# Mutations in a nanobody designed against large ribosomal subunit protein uL14

The target is eukaryotic large ribosomal subunit protein uL14.

Target sequence: MLKRGRGGSSGVKFQISLGLLVGAVISCADNTGAKNLYGIKGRLNRLPTAGVGDTVMATVKKGKPELRKKVHSAVVIRQRKSYCRKDGVFLYFEDNAGVTVNNKGEMKGSAITGPVAKECADLWPWIASSAGSIA

Starting nanobody, numbered sequentially along the chain: DVQLVESGGGLVQPGGSLRLSCAASGDISGILAMGWYRQAPGKQRELVATILGSGKTYYADSVKGRFTISRDNAKNTVYLQMNSLRPEDTAVYYCNALDLLDDGRGVPYWGQGTLVTVSS

Predicted structure:
Amino acid sequence: MLKRGRGGSSGVKFQISLGLLVGAVISCADNTGAKNLYGIKGRLNRLPTAGVGDTVMATVKKGKPELRKKVHSAVVIRQRKSYCRKDGVFLYFEDNAGVTVNNKGEMKGSAITGPVAKECADLWPWIASSAGSIA
Amino acid sequence: DVQLVESGGGLVQPGGSLRLSCAASGDISGILAMGWYRQAPGKQRELVATILGSGKTYYADSVKGRFTISRDNAKNTVYLQMNSLRPEDTAVYYCNALDLLDDGRGVPYWGQGTLVTVSS
Repeated sequence: MLKRGRGGSSGVKFQISLGLLVGAVISCADNTGAKNLYGIKGRLNRLPTAGVGDTVMATVKKGKPELRKKVHSAVVIRQRKSYCRKDGVFLYFEDNAGVTVNNKGEMKGSAITGPVAKECADLWPWIASSAGSIA
Repeated sequence: DVQLVESGGGLVQPGGSLRLSCAASGDISGILAMGWYRQAPGKQRELVATILGSGKTYYADSVKGRFTISRDNAKNTVYLQMNSLRPEDTAVYYCNALDLLDDGRGVPYWGQGTLVTVSS
């Protein structure tokens, strides 16, 4: 059982987002030189249920040679699939986007293009510190 | 589960110092980072400082040079040394930890908060 307690709020704290499936392609929003992240899947090599704030694994096909043909970890910072916040508001972003991180969760880049979802920024404050805006 | 226990808040005069502590217990093997946030009355909660497992630190611009975050790995405790305190530093300070699960989800943990008041 992977559940963490009962009766808490339904917010971002314990939710599993269903916004991204295996084989998805998302924009790379950092300045590492990667343009897109391909073949998104979960960390346990299972069909992923991934959304804002989750860590996923992907490859880079276009970009710097040191990035290509390798598996990278990434944090999802925006998702197109709508979701509900604690105040009952539904929202979504215009794209699915992620930033690359190492195995300790540190960003590989130094800057982020476009907004970072507040749910991601709350979980990953050092990612938020590289963002120009938080939505 | 992870539990965070904060201590060290209180009343201090401008220019004074305080040291906040946050001890982590429970299933802490997956914690990537620990840190401090603060929320002043009528304002949104903001990052103060965070320290990653690698030891790398990040600070808000408003506290840089005055506050120092550190970690005692033996005690699984994170400290926030607050020097040269100003009235605008008055807030409830919350300890935070990010725990990364095997399936890639990040789970945040928060302390109960400790009040820091800076006034003459």

All structures and binding effects are computed rather than measured, and may be mistaken.

## 1. Candidate L98E

The L98E variant is predicted to be far less able to bind the target than the starting design, which remains the baseline. In CDR3, L98 packs against target L123, W124 and W126, whereas the variant cannot be placed reliably on the target. Burying a carboxylate among these nonpolar side chains probably costs hydration without restoring the packing.

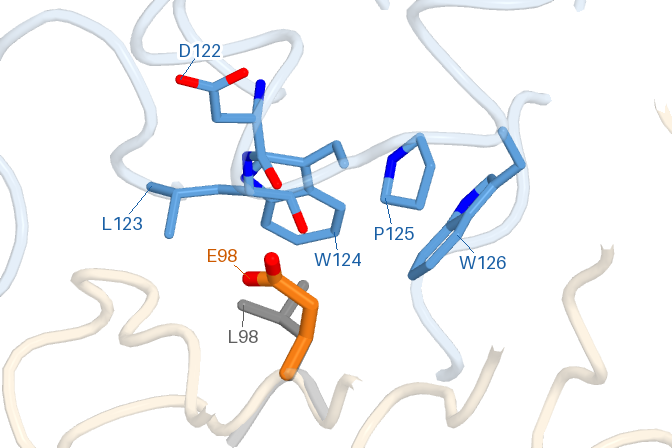
L98E laid onto the earlier pose near target L123, W124 and W126, with the old side chain gray, the new one orange and target residues blue. Each close-up shows one of several predicted models, with close polar atoms joined by dashes; only those that persist from model to model count as bonds in the text.

## 2. Candidate S54T, L100Q

After S54T and L100Q, the binder is expected to hold the target much more loosely than the baseline does. S54 in CDR2 hydrogen-bonds to target E106, while L100 in CDR3 only grazes target R43 and T55. Threonine keeps the hydroxyl but adds a methyl group, and glutamine makes a nonpolar position polar. No dependable pose emerges, and either mutation could be responsible.

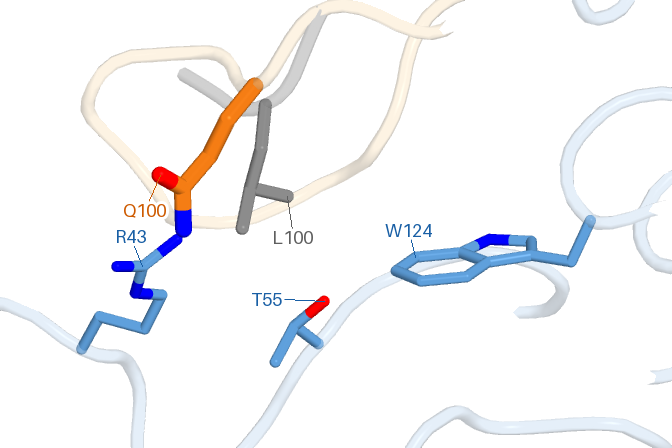
L100Q laid onto the earlier pose beside target R43, T55 and W124.

## 3. Candidate D103E

With D103E present, the binder's predicted hold stays about the same, and the mutation is not retained. D103 in CDR3 lightly touches target R43 and L44. The longer glutamate also brushes target G42, L47 and T55, and binder R105 gains a salt bridge to target D54. These additions bring no evident net benefit.

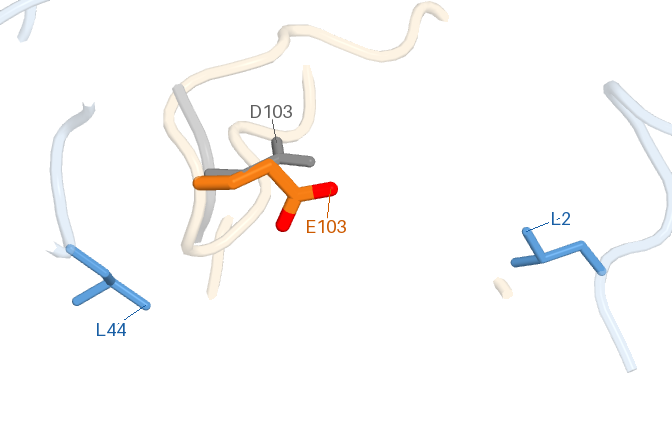
D103E with target L2 and L44.

## 4. Candidate L32M

L32M reduces predicted binding relative to the baseline. L32 in CDR1 rests against target K104 and W124, but the methionine variant has no well-defined binding arrangement. Methionine is also hydrophobic, so the loss may reflect shape: its flexible, unbranched chain could fill this space less snugly.

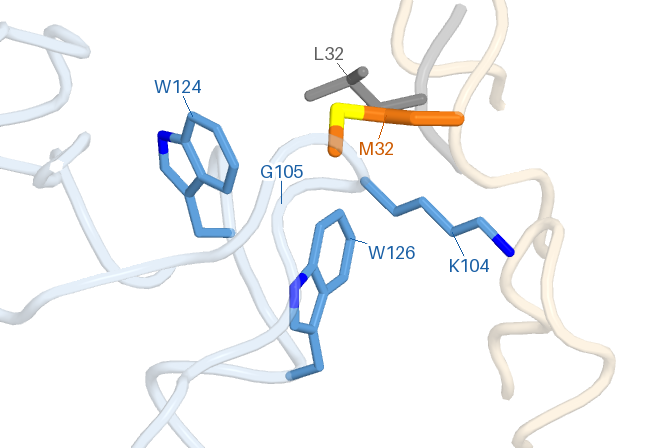
L32M with target K104, W124 and W126.

## 5. Candidate L98V

L98V likely makes the nanobody a far looser binder than the baseline, according to the prediction. The variant lacks a reliable pose. Valine is nonpolar but one carbon shorter than leucine, and may not reach target L123, W124 and W126 together. Together with L98E, this suggests that the position needs both hydrophobicity and sufficient length.

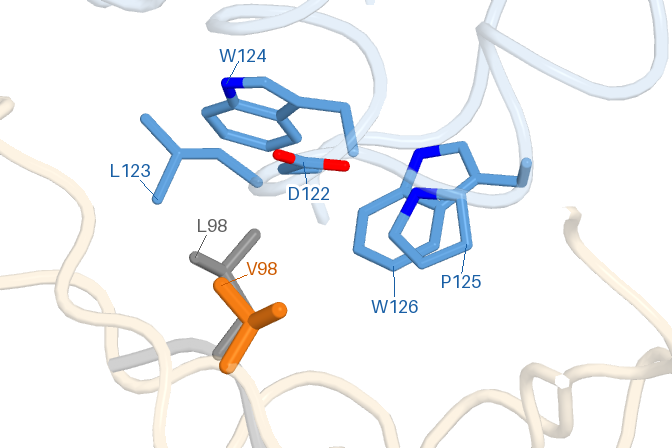
L98V with target L123, W124 and W126.

## 6. Candidate D103I

Following D103I, the modelled complex shows severely impaired binding, and its geometry becomes uncertain. The slight contacts of D103 with target R43 and L44 do not explain so large a loss. Since glutamate is tolerated, an acidic group may suit this arginine-bearing target loop, or the β-branched isoleucine may distort CDR3.

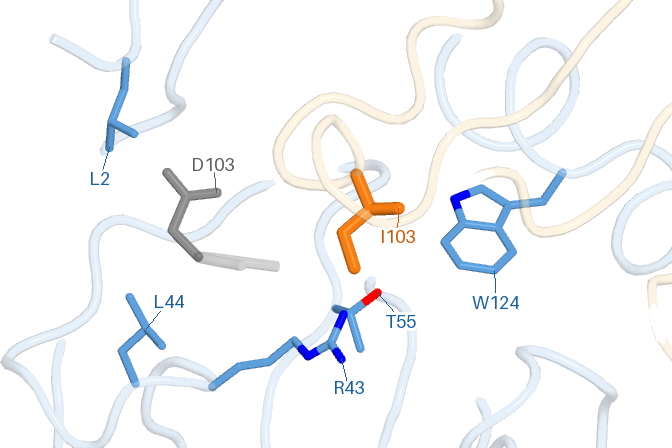
D103I laid onto the earlier pose near target R43, L44 and T55.

## 7. Candidate D102N

The D102N variant is predicted to be about as able to bind as the baseline, which stays in place. D102 in CDR3 lies against target L44. With asparagine, the pose shifts and the residue merely skims target R43. Neither the negative charge nor the L44 contact appears essential.

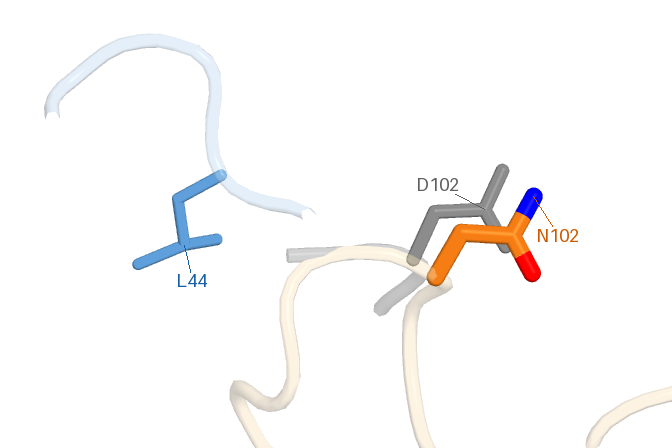
D102N with target L44.

## 8. Candidate G104V

After G104V, the binder is expected to grip the target far more loosely than the baseline does. G104 in CDR3 makes two hydrogen bonds to target T55 through its backbone, one of them to the T55 backbone. The valine variant finds no convincing placement. Glycine probably permits a close approach, or a loop conformation, that a branched side chain prevents.

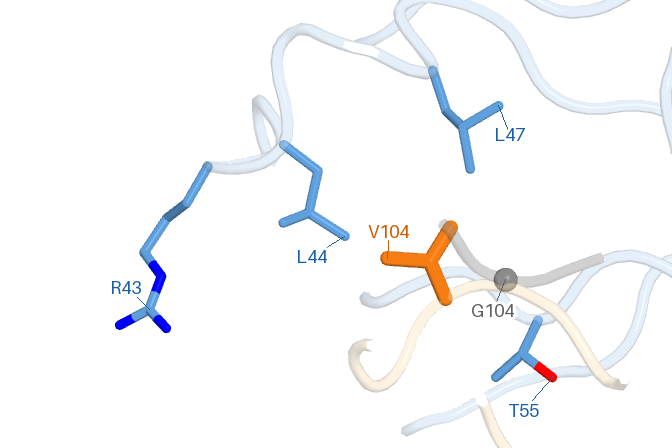
G104V with target R43, L44, L47 and T55.

## 9. Candidate L52W, P108L

With L52W and P108L present, the predicted hold loosens sharply compared with the baseline. L52 in CDR2 packs against target E106 and W126, and P108 in CDR3 against target L123. Tryptophan may crowd the first site, while replacing proline may relax the loop at the second. The resulting pose is unreliable, and the two effects cannot be separated.

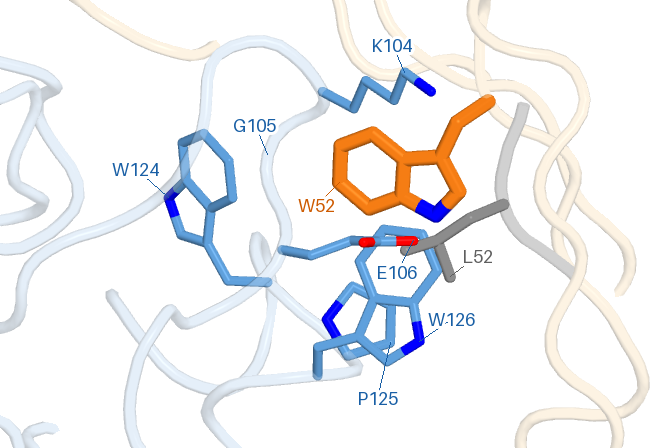
L52W with target E106, W124 and W126.

## 10. Candidate R105V

R105V greatly reduces computed binding relative to the baseline, leaving no credible pose. R105 in CDR3 makes only glancing contact with target F14, Q15 and D54, which hardly accounts for the result. Valine may remove a useful attraction to target D54, or constrain the backbone next to binder G104.

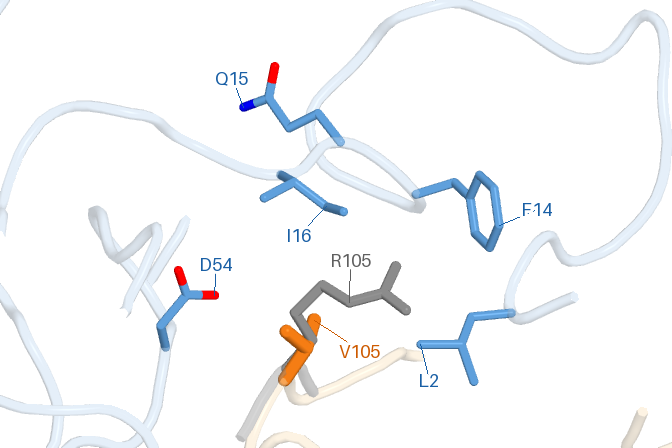
R105V laid onto the earlier pose near target F14, Q15 and D54.

## 11. Candidate L32I

L32I is predicted to make the nanobody a tighter binder, and this candidate becomes the baseline. I32 keeps the leucine's contacts with target K104 and W124 and also packs against target W126. The two residues have the same composition, so moving the branch closer to the backbone probably gives a better fit to the tryptophan pair.

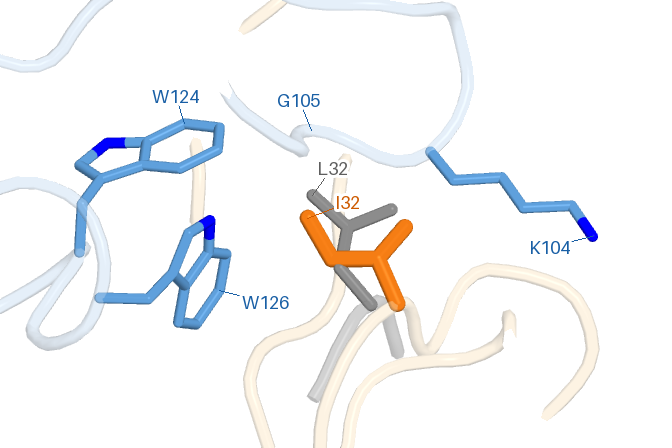
L32I with target K104, W124 and W126.

## 12. Candidate L98Y

Following L98Y, the modelled complex shows markedly impaired binding relative to the new baseline. The packing of L98 against target L123, W124 and W126 gives way to an uncertain pose. Aromatic rings can pair well with tryptophan, but tyrosine is probably too bulky here. Smaller, larger and charged replacements all fare poorly, suggesting a close fit to leucine.

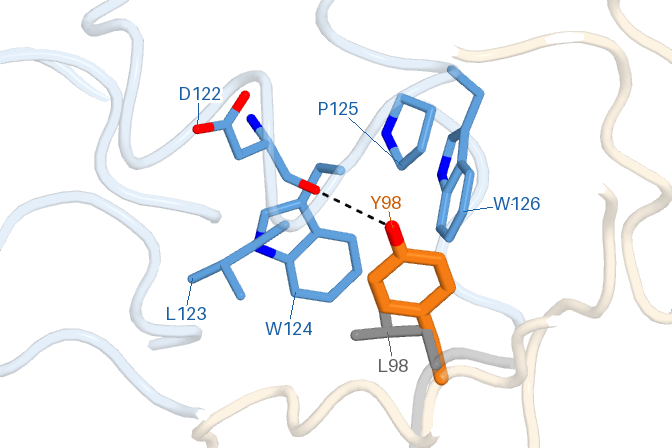
L98Y with target L123, W124 and W126.

## 13. Candidate G53D, R105K

The variant carrying G53D and R105K is predicted to be much less able to bind than the baseline. Binder G53 in CDR2 just touches target K104, and R105 now brushes target L47 and D54. Aspartate could in principle attract K104, and lysine preserves the charge at 105, yet no trustworthy pose results. Lost glycine flexibility or the missing guanidinium group could matter, but neither is tested alone here.

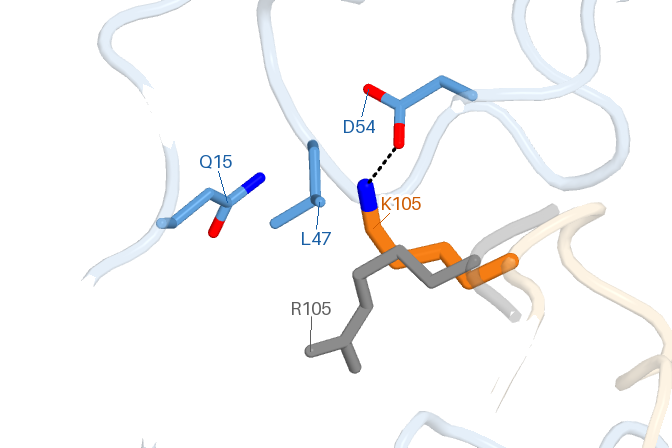
R105K with target Q15, L47 and D54.

## 14. Candidate I32F

After I32F, the binder is expected to hold on far more loosely than the baseline does. I32 fits against target K104, W124 and W126, whereas the phenylalanine variant cannot be positioned with confidence. The rigid ring may overfill the site. Of the residues examined here, the compact, branched isoleucine and leucine fare better than methionine or phenylalanine.

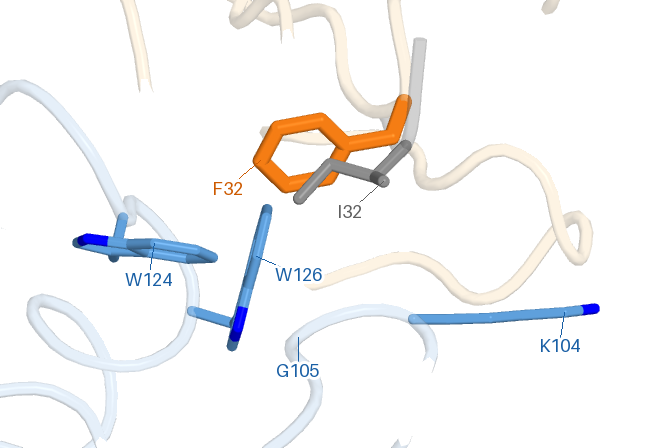
I32F with target K104, W124 and W126.

## 15. Candidate G104P

With G104P present, the predicted hold loosens relative to the baseline. Proline, which has no backbone NH, loses both hydrogen bonds to target T55 and scarcely touches it. The pose shifts, and binder I32, L98 and D102 lose their packing on target W126, L123 and L44, respectively.

Binder Y37 gains a hydrogen bond to the target D122 backbone, while binder Q44 and T50 meet target K86 and P125, respectively. These contacts apparently fail to compensate. As with valine, the result suggests that glycine's backbone geometry helps to position the interface.

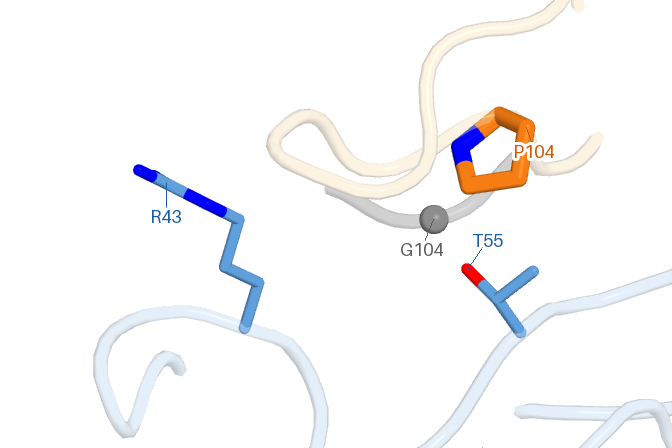
G104P with target R43 and T55.

## 16. Candidate I32L, L98Y

Together, I32L and L98Y greatly reduce predicted binding relative to the baseline. Both positions normally pack against target W124 and W126, and the double mutant has no dependable pose. Leucine is already the less favored isomer at 32, and L98Y alone causes a large loss. Restoring L32 evidently does not accommodate the tyrosine.

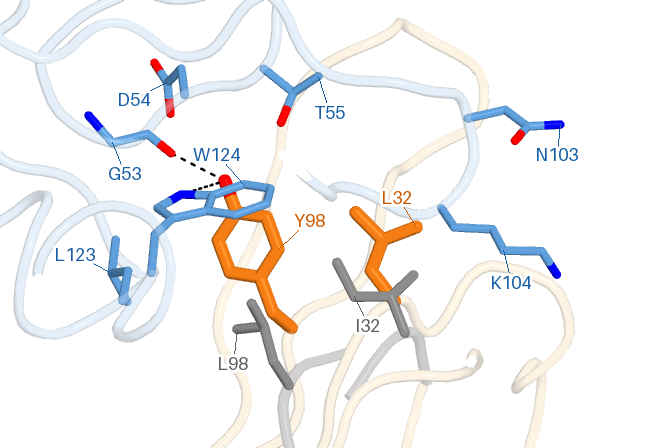
I32L and L98Y with target T55, K104, L123 and W124.

## 17. Candidate G53E, L98Y

G53E with L98Y is expected to make the nanobody a far looser binder than the baseline. Glutamate replaces a glycine that grazes target K104, and tyrosine again replaces the leucine against target L123, W124 and W126. The binding geometry is unresolved. L98Y could account for the whole loss, so the effect of G53E remains unknown, except that it provides no rescue.

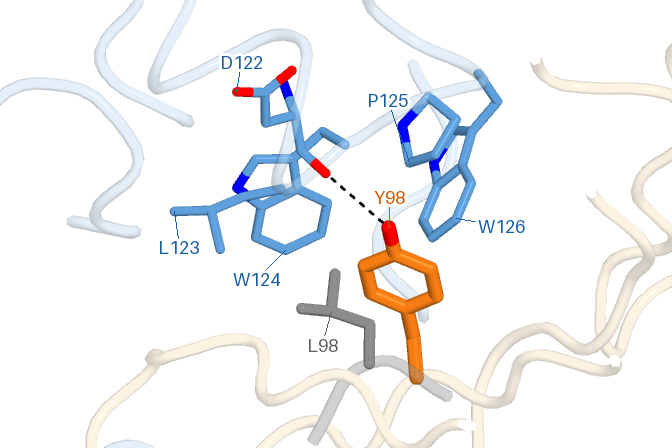
L98Y with target L123, W124 and W126.

## 18. Candidate Y58L, G106P

Following Y58L and G106P, the modelled complex shows improved binding, and both mutations join I32 in the baseline. In CDR2, Y58 packs only against target W126, whereas L58 meets target P125, W126 and S129. In CDR3, G106 makes slight contact with target L123, whereas P106 packs against target G53, L123 and W124. Binder S54 adds a backbone hydrogen bond to target E106 and binder L100 settles against target T55, although binder framework residue L47 loses its packing on target P125.

Leucine may follow the helix surface better than tyrosine, and proline may stiffen CDR3 while adding nonpolar contact. Neither is tested alone, so the gain belongs to the pair.

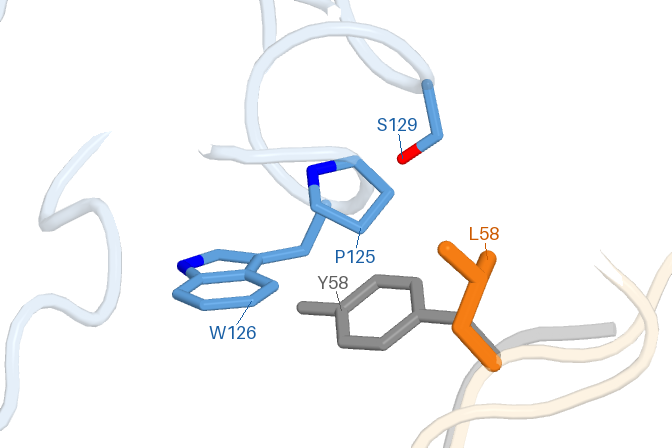
Y58L with target P125, W126 and S129.

## Final design and what the predictions favor

The best design overall carries L32I, Y58L and G106P. It is predicted to bind far better than the starting nanobody, with moderate confidence in the modelled interface.

Final sequence: DVQLVESGGGLVQPGGSLRLSCAASGDISGIIAMGWYRQAPGKQRELVATILGSGKTLYADSVKGRFTISRDNAKNTVYLQMNSLRPEDTAVYYCNALDLLDDGRPVPYWGQGTLVTVSS

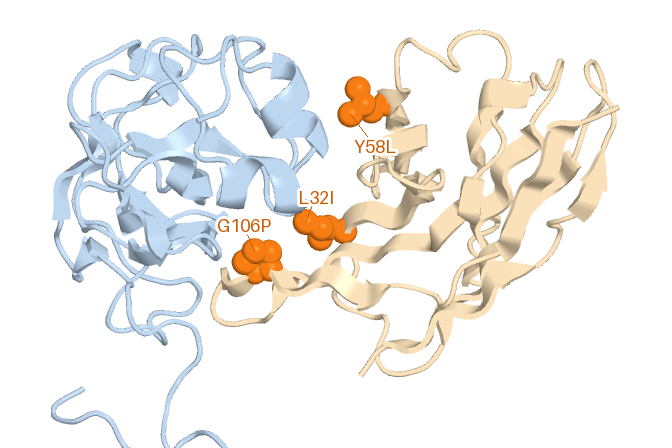
The final complex, with the target pale blue, the binder pale orange and the side chains that differ from the start as orange spheres.

The predictions favor closely fitted, nonpolar side chains over the target segment from L123 to W126. Binder L98 contacts L123 and both tryptophans, while I32 bridges the tryptophans and target K104. Binder A33, L52, L100 and P108 extend this surface, as do L58 and P106, which are supported only as a pair.

Polar contacts flank this core. Binder S54 hydrogen-bonds to target E106, and G104 bonds through its backbone to target T55, where glycine is preferred to valine or proline. Near the target loop from R43 to L47, the models accept aspartate or asparagine at binder position 102 and either acidic residue at 103.

The predictions argue against charging, shortening or enlarging L98, against methionine or phenylalanine at 32, and against I103 or V105, even though the original residues at those last two positions start with only light contacts. At the core, added bulk appears less useful than a branched aliphatic side chain of the matching size and shape.